# Fitting a nanobody to a helical face of FliS

A binder that lies across helices has to cover exposed hydrophobic side chains while accommodating the polar and charged groups among them. The flagellar secretion chaperone FliS from Spirochaetales posed this problem, with a site where leucine, methionine and aromatic rings lay beside amides, carboxylates and lysines.

The target sequence, which may be one domain of the protein, was: MAYGANPYGGYNTYREVGVKTASQGKLVVMLYEGAVLNLEKAIALIDPMGKIQASNIEAYGNYIQKVMDIISELQISLDMEKGGEIAKNLMSLYVYFNKTLLEATMDHKKDKLDFVHNMLSQLHESWIQASNSTANSSTQMPNSSPSFSIQG

The starting nanobody (VHH) was: EVQLVESGGGVVQPGGSLRLSCAASGFTGRIVIMYWYRQAAGIERELIASITSLGLAYYVDSVKGRFTISRDNSENTMYLQMNSLRAEDTGLYYCTAVIGRDGPDGRLEVLDYWGQGTLVTVSS

Predicted structure:
Amino acid sequence: MAYGANPYGGYNTYREVGVKTASQGKLVVMLYEGAVLNLEKAIALIDPMGKIQASNIEAYGNYIQKVMDIISELQISLDMEKGGEIAKNLMSLYVYFNKTLLEATMDHKKDKLDFVHNMLSQLHESWIQASNSTANSSTQMPNSSPSFSIQG
Amino acid sequence: EVQLVESGGGVVQPGGSLRLSCAASGFTGRIVIMYWYRQAAGIERELIASITSLGLAYYVDSVKGRFTISRDNSENTMYLQMNSLRAEDTGLYYCTAVIGRDGPDGRLEVLDYWGQGTLVTVSS
Repeated sequence: MAYGANPYGGYNTYREVGVKTASQGKLVVMLYEGAVLNLEKAIALIDPMGKIQASNIEAYGNYIQKVMDIISELQISLDMEKGGEIAKNLMSLYVYFNKTLLEATMDHKKDKLDFVHNMLSQLHESWIQASNSTANSSTQMPNSSPSFSIQG
Repeated sequence: EVQLVESGGGVVQPGGSLRLSCAASGFTGRIVIMYWYRQAAGIERELIASITSLGLAYYVDSVKGRFTISRDNSENTMYLQMNSLRAEDTGLYYCTAVIGRDGPDGRLEVLDYWGQGTLVTVSS
């Protein structure tokens, strides 16, 4: 009958707006939202002295593992045939993020989590802008850093 | 062989500006992200800024608003524009690149490479 809870939150099982809002682009944005949320939860467990209370160590590891699982799902969702150089660059970034997150599960270094959080947040915003526009020309990811330059 | 060549270091007065460059060559694959690290005498090196192949930039708080990182993907060159320099900005500035390529088993791997550094001295 009905399936269990939607693993991406809010996706499709509530059917508020119909099938069109379940596009692949919407799924990617929802995955980023989940990754950012779980990463923020992990960061919140690190106190100002850089320590994690013993009672929170398991939750910390679980939040980071959820982020890594979501990033792996983003890797699987990449269209390497149609995405060209952008897809190759994103794949390399995702591999790098998971390597960094795995390290952070062992050394508990907040600066590694802050780095990944910042990058995922910027990518999240870029995907929102891309999903709202049709351009692959002068507007592709225009809300990225000013240092992001694309000819054509 | 992979080479990262930094340039643009020098001596400058407080409040002054410098522009560092780092040119990467001799690699296969793609540059995933490039960093600038700074090491002052007697202190461990610290991350300053980074930029991804997509142009996404990150800055630590101590340089945010004063430093700007940028990247020219066609030249595999990264730049750090340093404005409003202070005495505490003195140090050896290292370029680092994370390069992604196919490993021997065909799986994607990422490897870190470091430059030799360029010295920045801020003194009156």

All structures and binding outcomes described here were computed, not measured. Residues are numbered sequentially along each chain, without an antibody numbering scheme. Every mutation was in the binder, whose binding loops are called CDR1, CDR2 and CDR3. Each design was made from, and compared with, the best one so far, called the reference.

## 1. Ile33Leu and Leu56Asn

In the starting binder, Ile33 in CDR1 lay against target Tyr96 and Phe115, while Leu56 in CDR2 touched target Met119, Gln122 and Leu123. Together the mutations were predicted to boost binding, and this design became the reference.

Leu33 kept the same aromatic partners. Asn56 gave up hydrophobic contact but hydrogen-bonded to target Gln122. Elsewhere, binder Ser53 gained a hydrogen bond to target Asn89, while binder Val32 and Leu54 lost some packing. Either the new polar contacts or leucine's different branching could have helped.

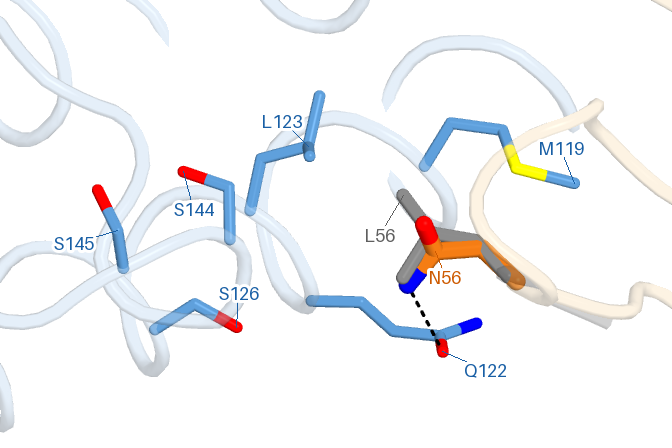
Leu56Asn near target Met119, Gln122 and Leu123, with the old side chain gray, the new one orange and target residues blue. These views use one predicted model apiece and draw its polar contacts as dashes; only those that persist from model to model count as bonds in the text.

## 2. Ala57Thr

Ala57 in CDR2 made a backbone hydrogen bond to target Gln122. Threonine was expected to enhance affinity greatly, and it was carried forward.

The backbone bond persisted, and binder Val32 regained contact with target Leu93. These contacts hardly explain so large a gain, though the β-branched threonine may have steadied the loop.

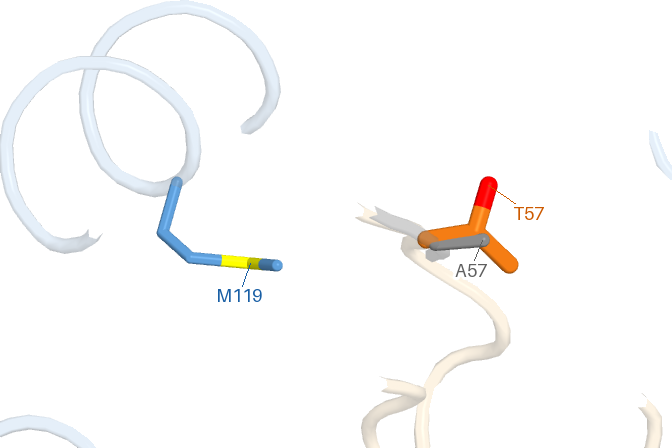
Ala57Thr near target Met119, with the old binder laid onto the new pose.

## 3. Asn56Thr and Tyr58His

In the new reference, binder Asn56 touched target Met119 and hydrogen-bonded to Gln122. Tyr58, also in CDR2, rested on target Phe115 and Asn118. The double mutant ranked far worse and was set aside.

No reliable bound arrangement emerged. Histidine's smaller, more polar ring may have covered target Phe115 poorly, but its effect could not be separated from threonine's.

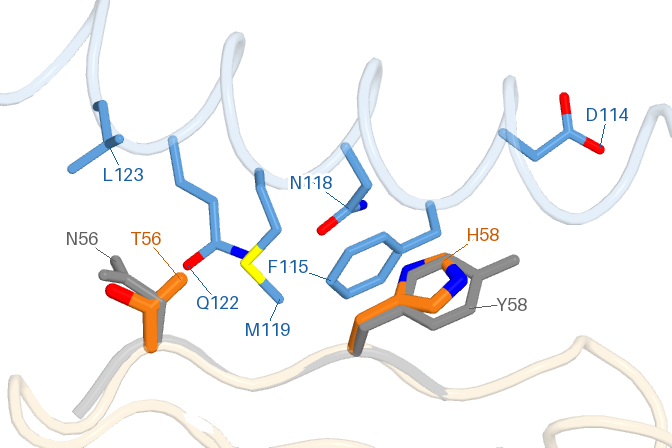
Tyr58His and Asn56Thr laid onto the earlier pose, near target Phe115, Asn118, Met119 and Gln122.

## 4. Leu33Met and Gly100Leu

Binder Leu33 sat against target Tyr96 and Phe115, and Gly100 in CDR3 only grazed target Ser92. This pair was predicted to be severely damaging, so the reference stood.

The binder could not be placed with confidence. Methionine is more flexible than leucine, and replacing glycine adds bulk while restricting the backbone. Either change might have upset the fit.

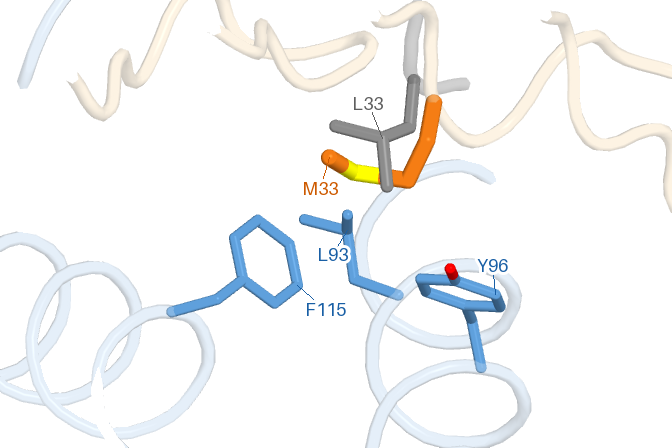
Leu33Met beside target Leu93, Tyr96 and Phe115.

## 5. Tyr58Ser, Val98Leu and Asp112Thr

Binder Tyr58 covered target Phe115 and Asn118. In CDR3, Val98 touched target Tyr96, and Asp112 formed a salt bridge with target Lys99. The mutations were expected to reduce affinity sharply, and none was kept.

The modelled complex was too uncertain to interpret. Removing both an aromatic ring and a paired charge was a plausible cause, though the larger leucine could also have contributed.

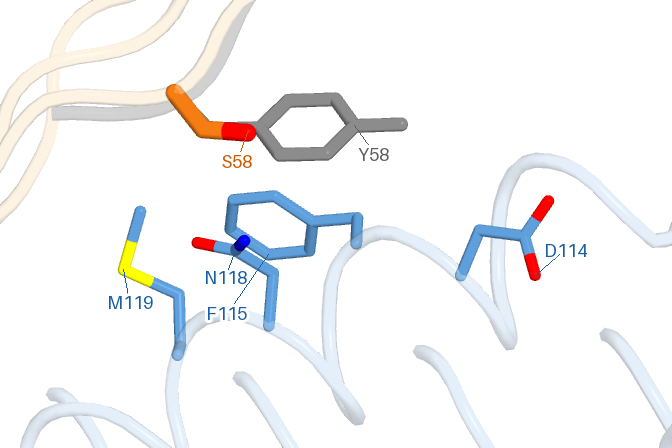
Tyr58Ser laid onto the earlier pose, near target Asp114, Phe115, Asn118 and Met119.

## 6. Val110Leu and Asp112Thr

Val110 in CDR3 nestled against target Ser92, Val95 and Tyr96, while binder Asp112 paired with target Lys99. The design ranked far worse than the reference and was dropped.

Leu110 kept valine's partners, but Thr112 found no lasting contact. Binder Glu44 also lost its salt bridge to target Lys109, and binder Val32 and Leu47 parted from target Asn89 and Phe115, respectively. The missing charge or the added bulk may have shifted how the whole binder sat.

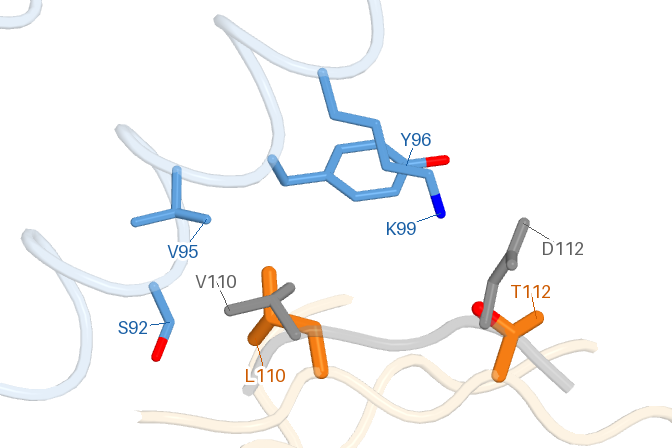
Val110Leu and Asp112Thr with target Ser92, Val95, Tyr96 and Lys99.

## 7. Leu108Pro

Leu108 in CDR3 leaned on target Met91. Proline here was predicted to diminish binding, and the reference kept leucine.

Pro108 reached target Val95 as well as Met91, but binder Val32 lost target Asn89 and binder Leu47 lost target Phe115. In this sequence, proline's constrained backbone may have improved local packing at a cost elsewhere.

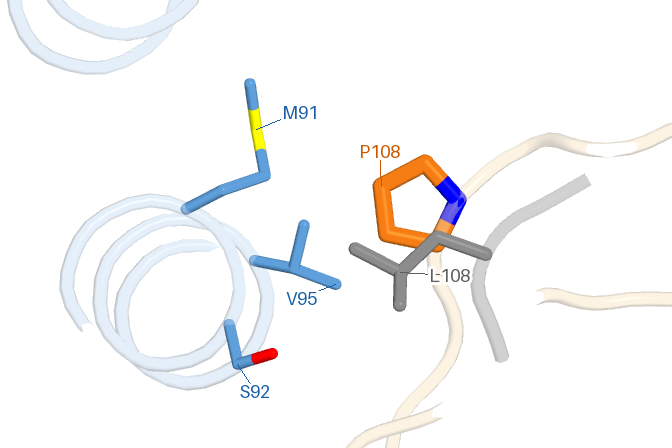
Leu108Pro next to target Met91, Ser92 and Val95.

## 8. Tyr35Met, Val98Gln and Val110Thr

All three original residues touched target Tyr96. Tyr35 in CDR1 also hydrogen-bonded to it and met target Phe115, while binder Val110 reached target Ser92 and Val95. The set was predicted to be tolerated, ranking about level with the reference, which stayed in place.

Met35 kept both aromatic partners without the hydrogen bond. Gln98 and Thr110 still touched target Tyr96, although Thr110 lost its other neighbors. Keeping that ring covered may have mattered more than bonding to it.

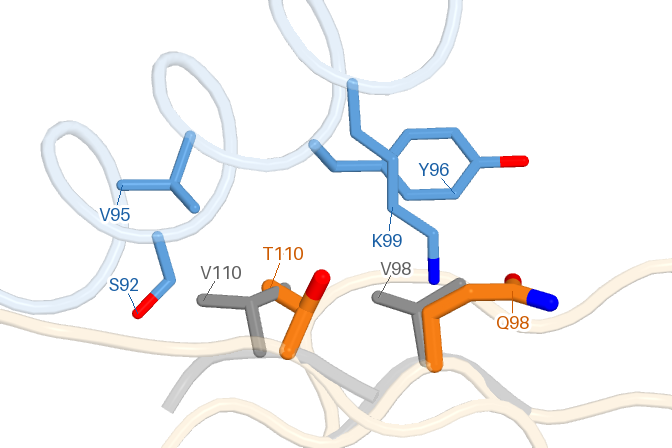
Val110Thr and Val98Gln near target Ser92, Val95, Tyr96 and Lys99.

## 9. Asn56Leu

Binder Asn56 lay against target Met119 and Gln122, hydrogen-bonding to the latter. Restoring the starting leucine was expected to leave affinity about unchanged, and the reference retained asparagine.

Leu56 lost the hydrogen bond but extended to target Leu123. At this partly polar, partly hydrophobic spot, the two kinds of contact appeared to be of similar worth.

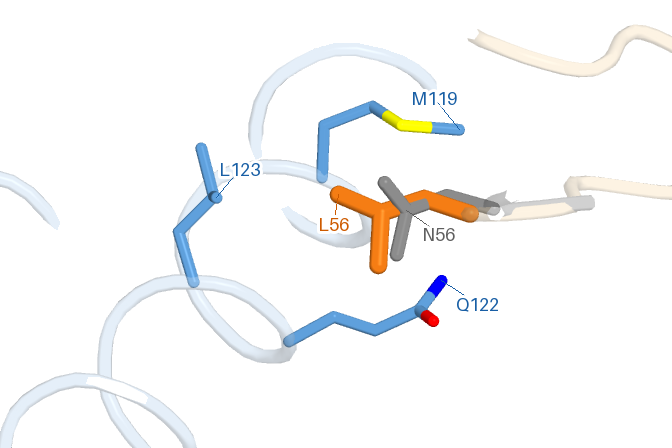
Asn56Leu beside target Met119, Gln122 and Leu123.

## 10. Asp112Ser

Binder Asp112 offered its negative charge to target Lys99. This single mutation was predicted to diminish binding greatly and was not adopted.

No dependable pose was obtained. Serine is shorter and neutral, so loss of the salt bridge was one likely reason, although aspartate may also have helped shape CDR3. Unlike the earlier combinations, this design tied the harm to position 112 itself.

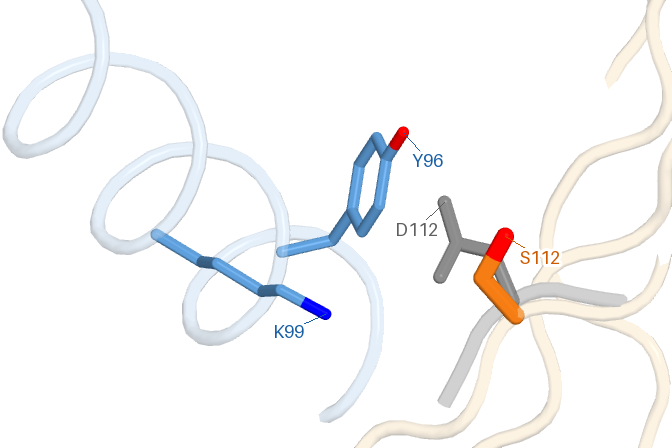
Asp112Ser laid onto the earlier pose, near target Tyr96 and Lys99.

## 11. Tyr58Ser and Leu108Pro

Binder Tyr58 contacted target Phe115 and Asn118, and binder Leu108 contacted target Met91. With both replaced, the design ranked far worse, leaving the reference as it was.

Its placement on the target was uncertain. Because Leu108Pro alone had cost less, the deeper fall suggested that losing the tyrosine ring added to the damage.

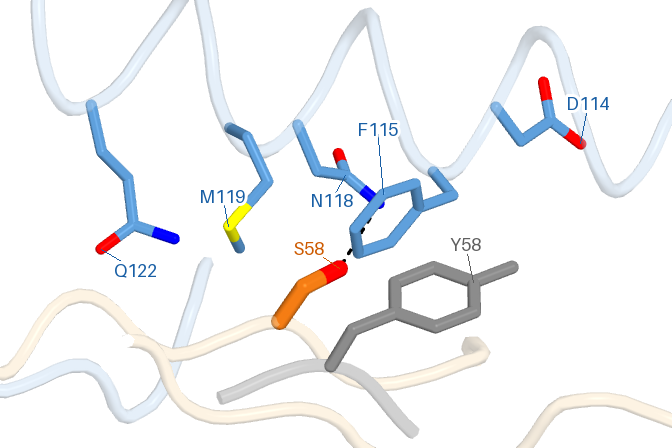
Tyr58Ser with target Asp114, Phe115, Asn118 and Met119.

## 12. Tyr35Asn, Ser50Leu and Thr52Ile

Binder Tyr35 engaged target Tyr96 and Phe115. In CDR2, Ser50 only brushed target Phe115 and Met119, while Thr52 pressed against target Leu93 and Met119. A large reduction in affinity was expected, and the design was discarded.

There was no trustworthy complex to inspect. Larger side chains at positions 50 and 52 may have crowded the interface, or the short, polar Asn35 may have left the target's rings uncovered.

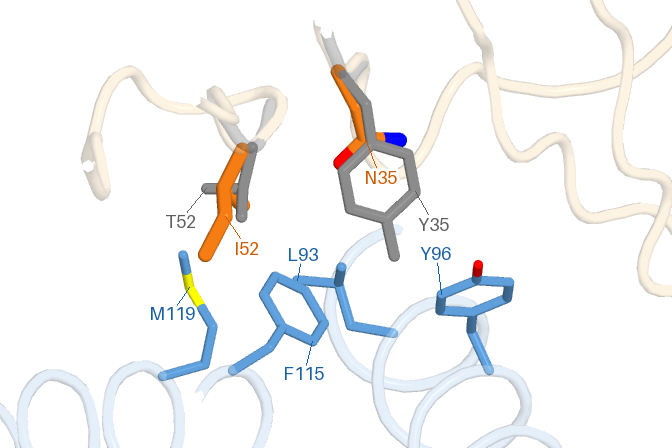
Thr52Ile and Tyr35Asn laid onto the earlier pose, near target Leu93, Tyr96, Phe115 and Met119.

## 13. Gly100Asp and Asp112Ile

Binder Gly100 lay just within reach of target Ser92, and binder Asp112 bridged to target Lys99. The combination was predicted to be highly damaging and went no further.

Asp100 hydrogen-bonded to target Ser92, and Ile112 lay against target Tyr96 and Lys99. Binder Val110, however, lost target Tyr96, and binder Val32 lost target Asn89. The new contacts apparently could not stand in for aspartate at position 112.

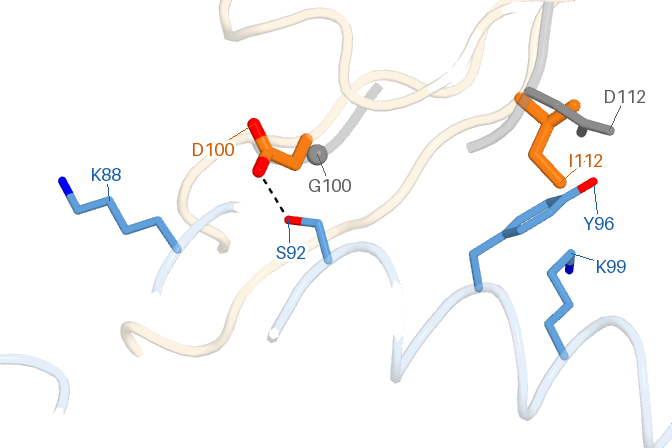
Asp112Ile and Gly100Asp among target Lys88, Ser92, Tyr96 and Lys99.

## 14. Leu33Ile, Tyr58His and Val98Thr

Binder Leu33 touched target Tyr96 and Phe115, binder Tyr58 met target Phe115 and Asn118, and binder Val98 met target Tyr96. This design ranked far worse, and the reference held.

Ile33 added target Leu93, His58 stayed on target Phe115 and hydrogen-bonded to Asn118, and Thr98 kept its partner. Losses elsewhere included the salt bridge from binder Glu44 to target Lys109. Histidine had also featured in design 3, which cast suspicion on it without isolating its effect.

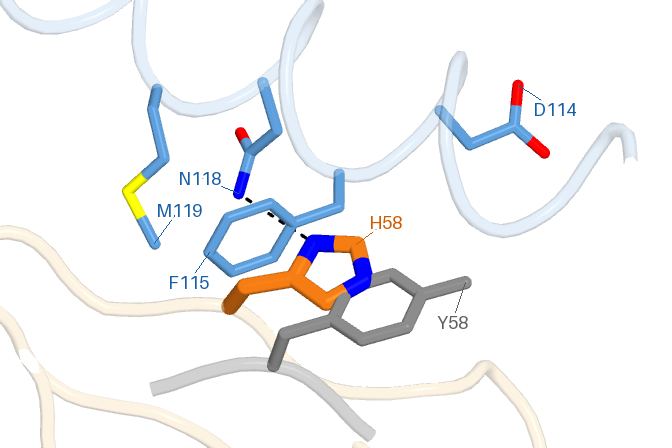
Tyr58His beside target Asp114, Phe115, Asn118 and Met119.

## 15. Asn56Leu, Arg101Tyr and Leu108Pro

Binder Asn56 contacted target Met119 and Gln122, Arg101 in CDR3 had no stable target partner, and binder Leu108 touched target Met91. The mutations were predicted to be advantageous, and all three entered the new reference.

Leu56 again reached target Leu123, Pro108 spread across target Met91, Ser92 and Val95, and Tyr101 made no lasting contact. Binder Arg107 gained a hydrogen bond to target Gln75. Binder Val32 and Ser53 lost target Asn89, and binder Asp112 lost its salt bridge, suggesting that this bond was not indispensable.

Separately, Asn56Leu had been neutral and Leu108Pro unfavorable. Tyr101 may therefore have reshaped CDR3 to suit proline, but it was never tested alone.

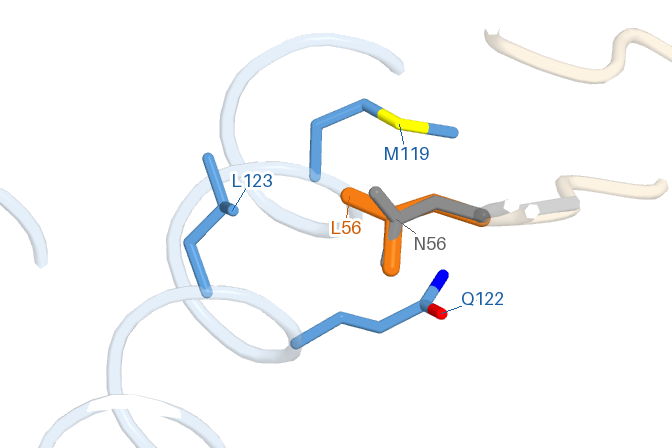
Asn56Leu with target Met119, Gln122 and Leu123.

## 16. Val110Tyr

Binder Val110 now rested on target Val95 and Tyr96. Tyrosine was expected to reduce affinity steeply, so valine stayed.

Tyr110 touched only target Val95. Binder Tyr35 lost its packing against target Tyr96, and binder Glu44 lost its salt bridge. The ring was probably too large for this space.

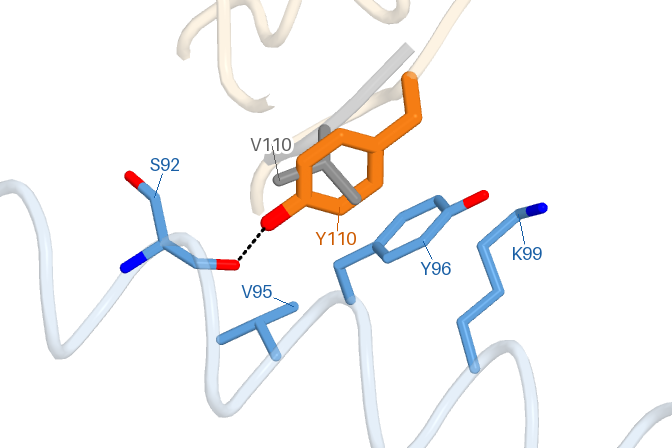
Val110Tyr near target Ser92, Val95, Tyr96 and Lys99.

## 17. Tyr58Asn and Pro108Ile

Binder Tyr58 spanned target Asp114, Phe115 and Asn118, while binder Pro108 covered target Met91, Ser92 and Val95. The pair was predicted to diminish binding greatly and was not retained.

Asn58 touched target Asn118 and Met119 but left Asp114 and Phe115. Ile108 lost target Val95, and binder Arg107 lost its bond to target Gln75. Uncovering the target's phenylalanine and releasing proline's constraint may both have contributed.

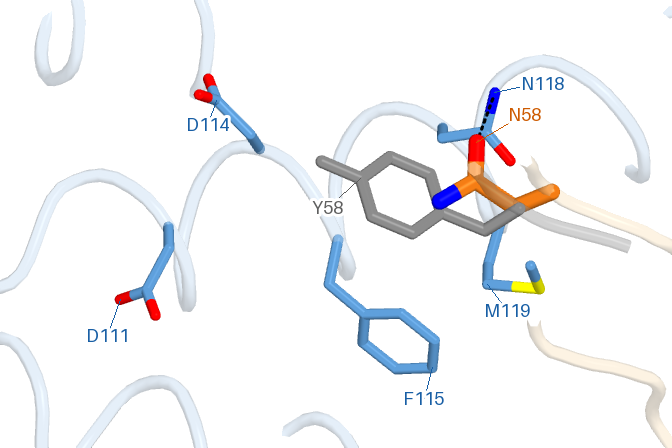
Tyr58Asn near target Asp114, Phe115, Asn118 and Met119.

## What this target wants from a binder

Design 15 was the best overall and ranked far better than the start. It carried Ile33Leu, Ala57Thr, Arg101Tyr and Leu108Pro, with position 56 back at leucine.

Its sequence was: EVQLVESGGGVVQPGGSLRLSCAASGFTGRIVLMYWYRQAAGIERELIASITSLGLTYYVDSVKGRFTISRDNSENTMYLQMNSLRAEDTGLYYCTAVIGYDGPDGRPEVLDYWGQGTLVTVSS

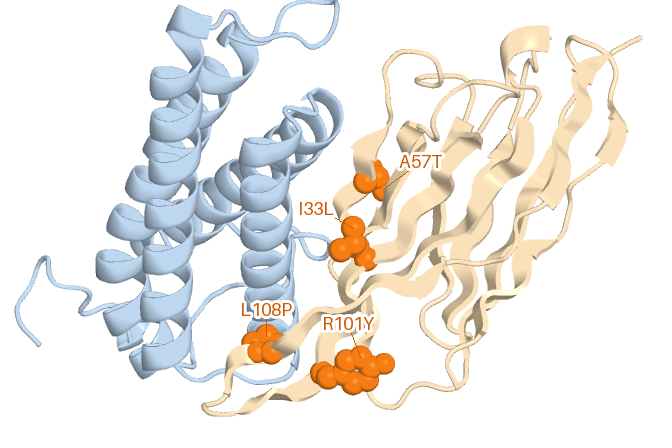
The final complex, with the target pale blue, the binder pale orange and side chains that differ from the start as orange spheres.

The predictions favored covering target Tyr96 and Phe115 with hydrophobic or aromatic side chains, supplied by binder Leu33, Tyr35, Leu47, Tyr58, Val98 and Val110. Methionine, glutamine and threonine were tolerated together at positions 35, 98 and 110. Around this center, binder Arg30 and Glu44 paired with target Glu85 and Lys109, though neither was varied.

In CDR2, the predictions favored threonine at 57, the clearest single gain, and accepted leucine or asparagine at 56. In CDR3, they favored aspartate at 112, even though its salt bridge was absent from the best design. Proline at 108 was favored only alongside Leu56 and Tyr101.

They argued against replacing binder Asp112, putting a large ring at 110, or giving up Tyr58, whose replacements all ranked far worse, although always in company with other mutations. New local contacts often came with losses elsewhere, so each mutation was best judged across the whole interface.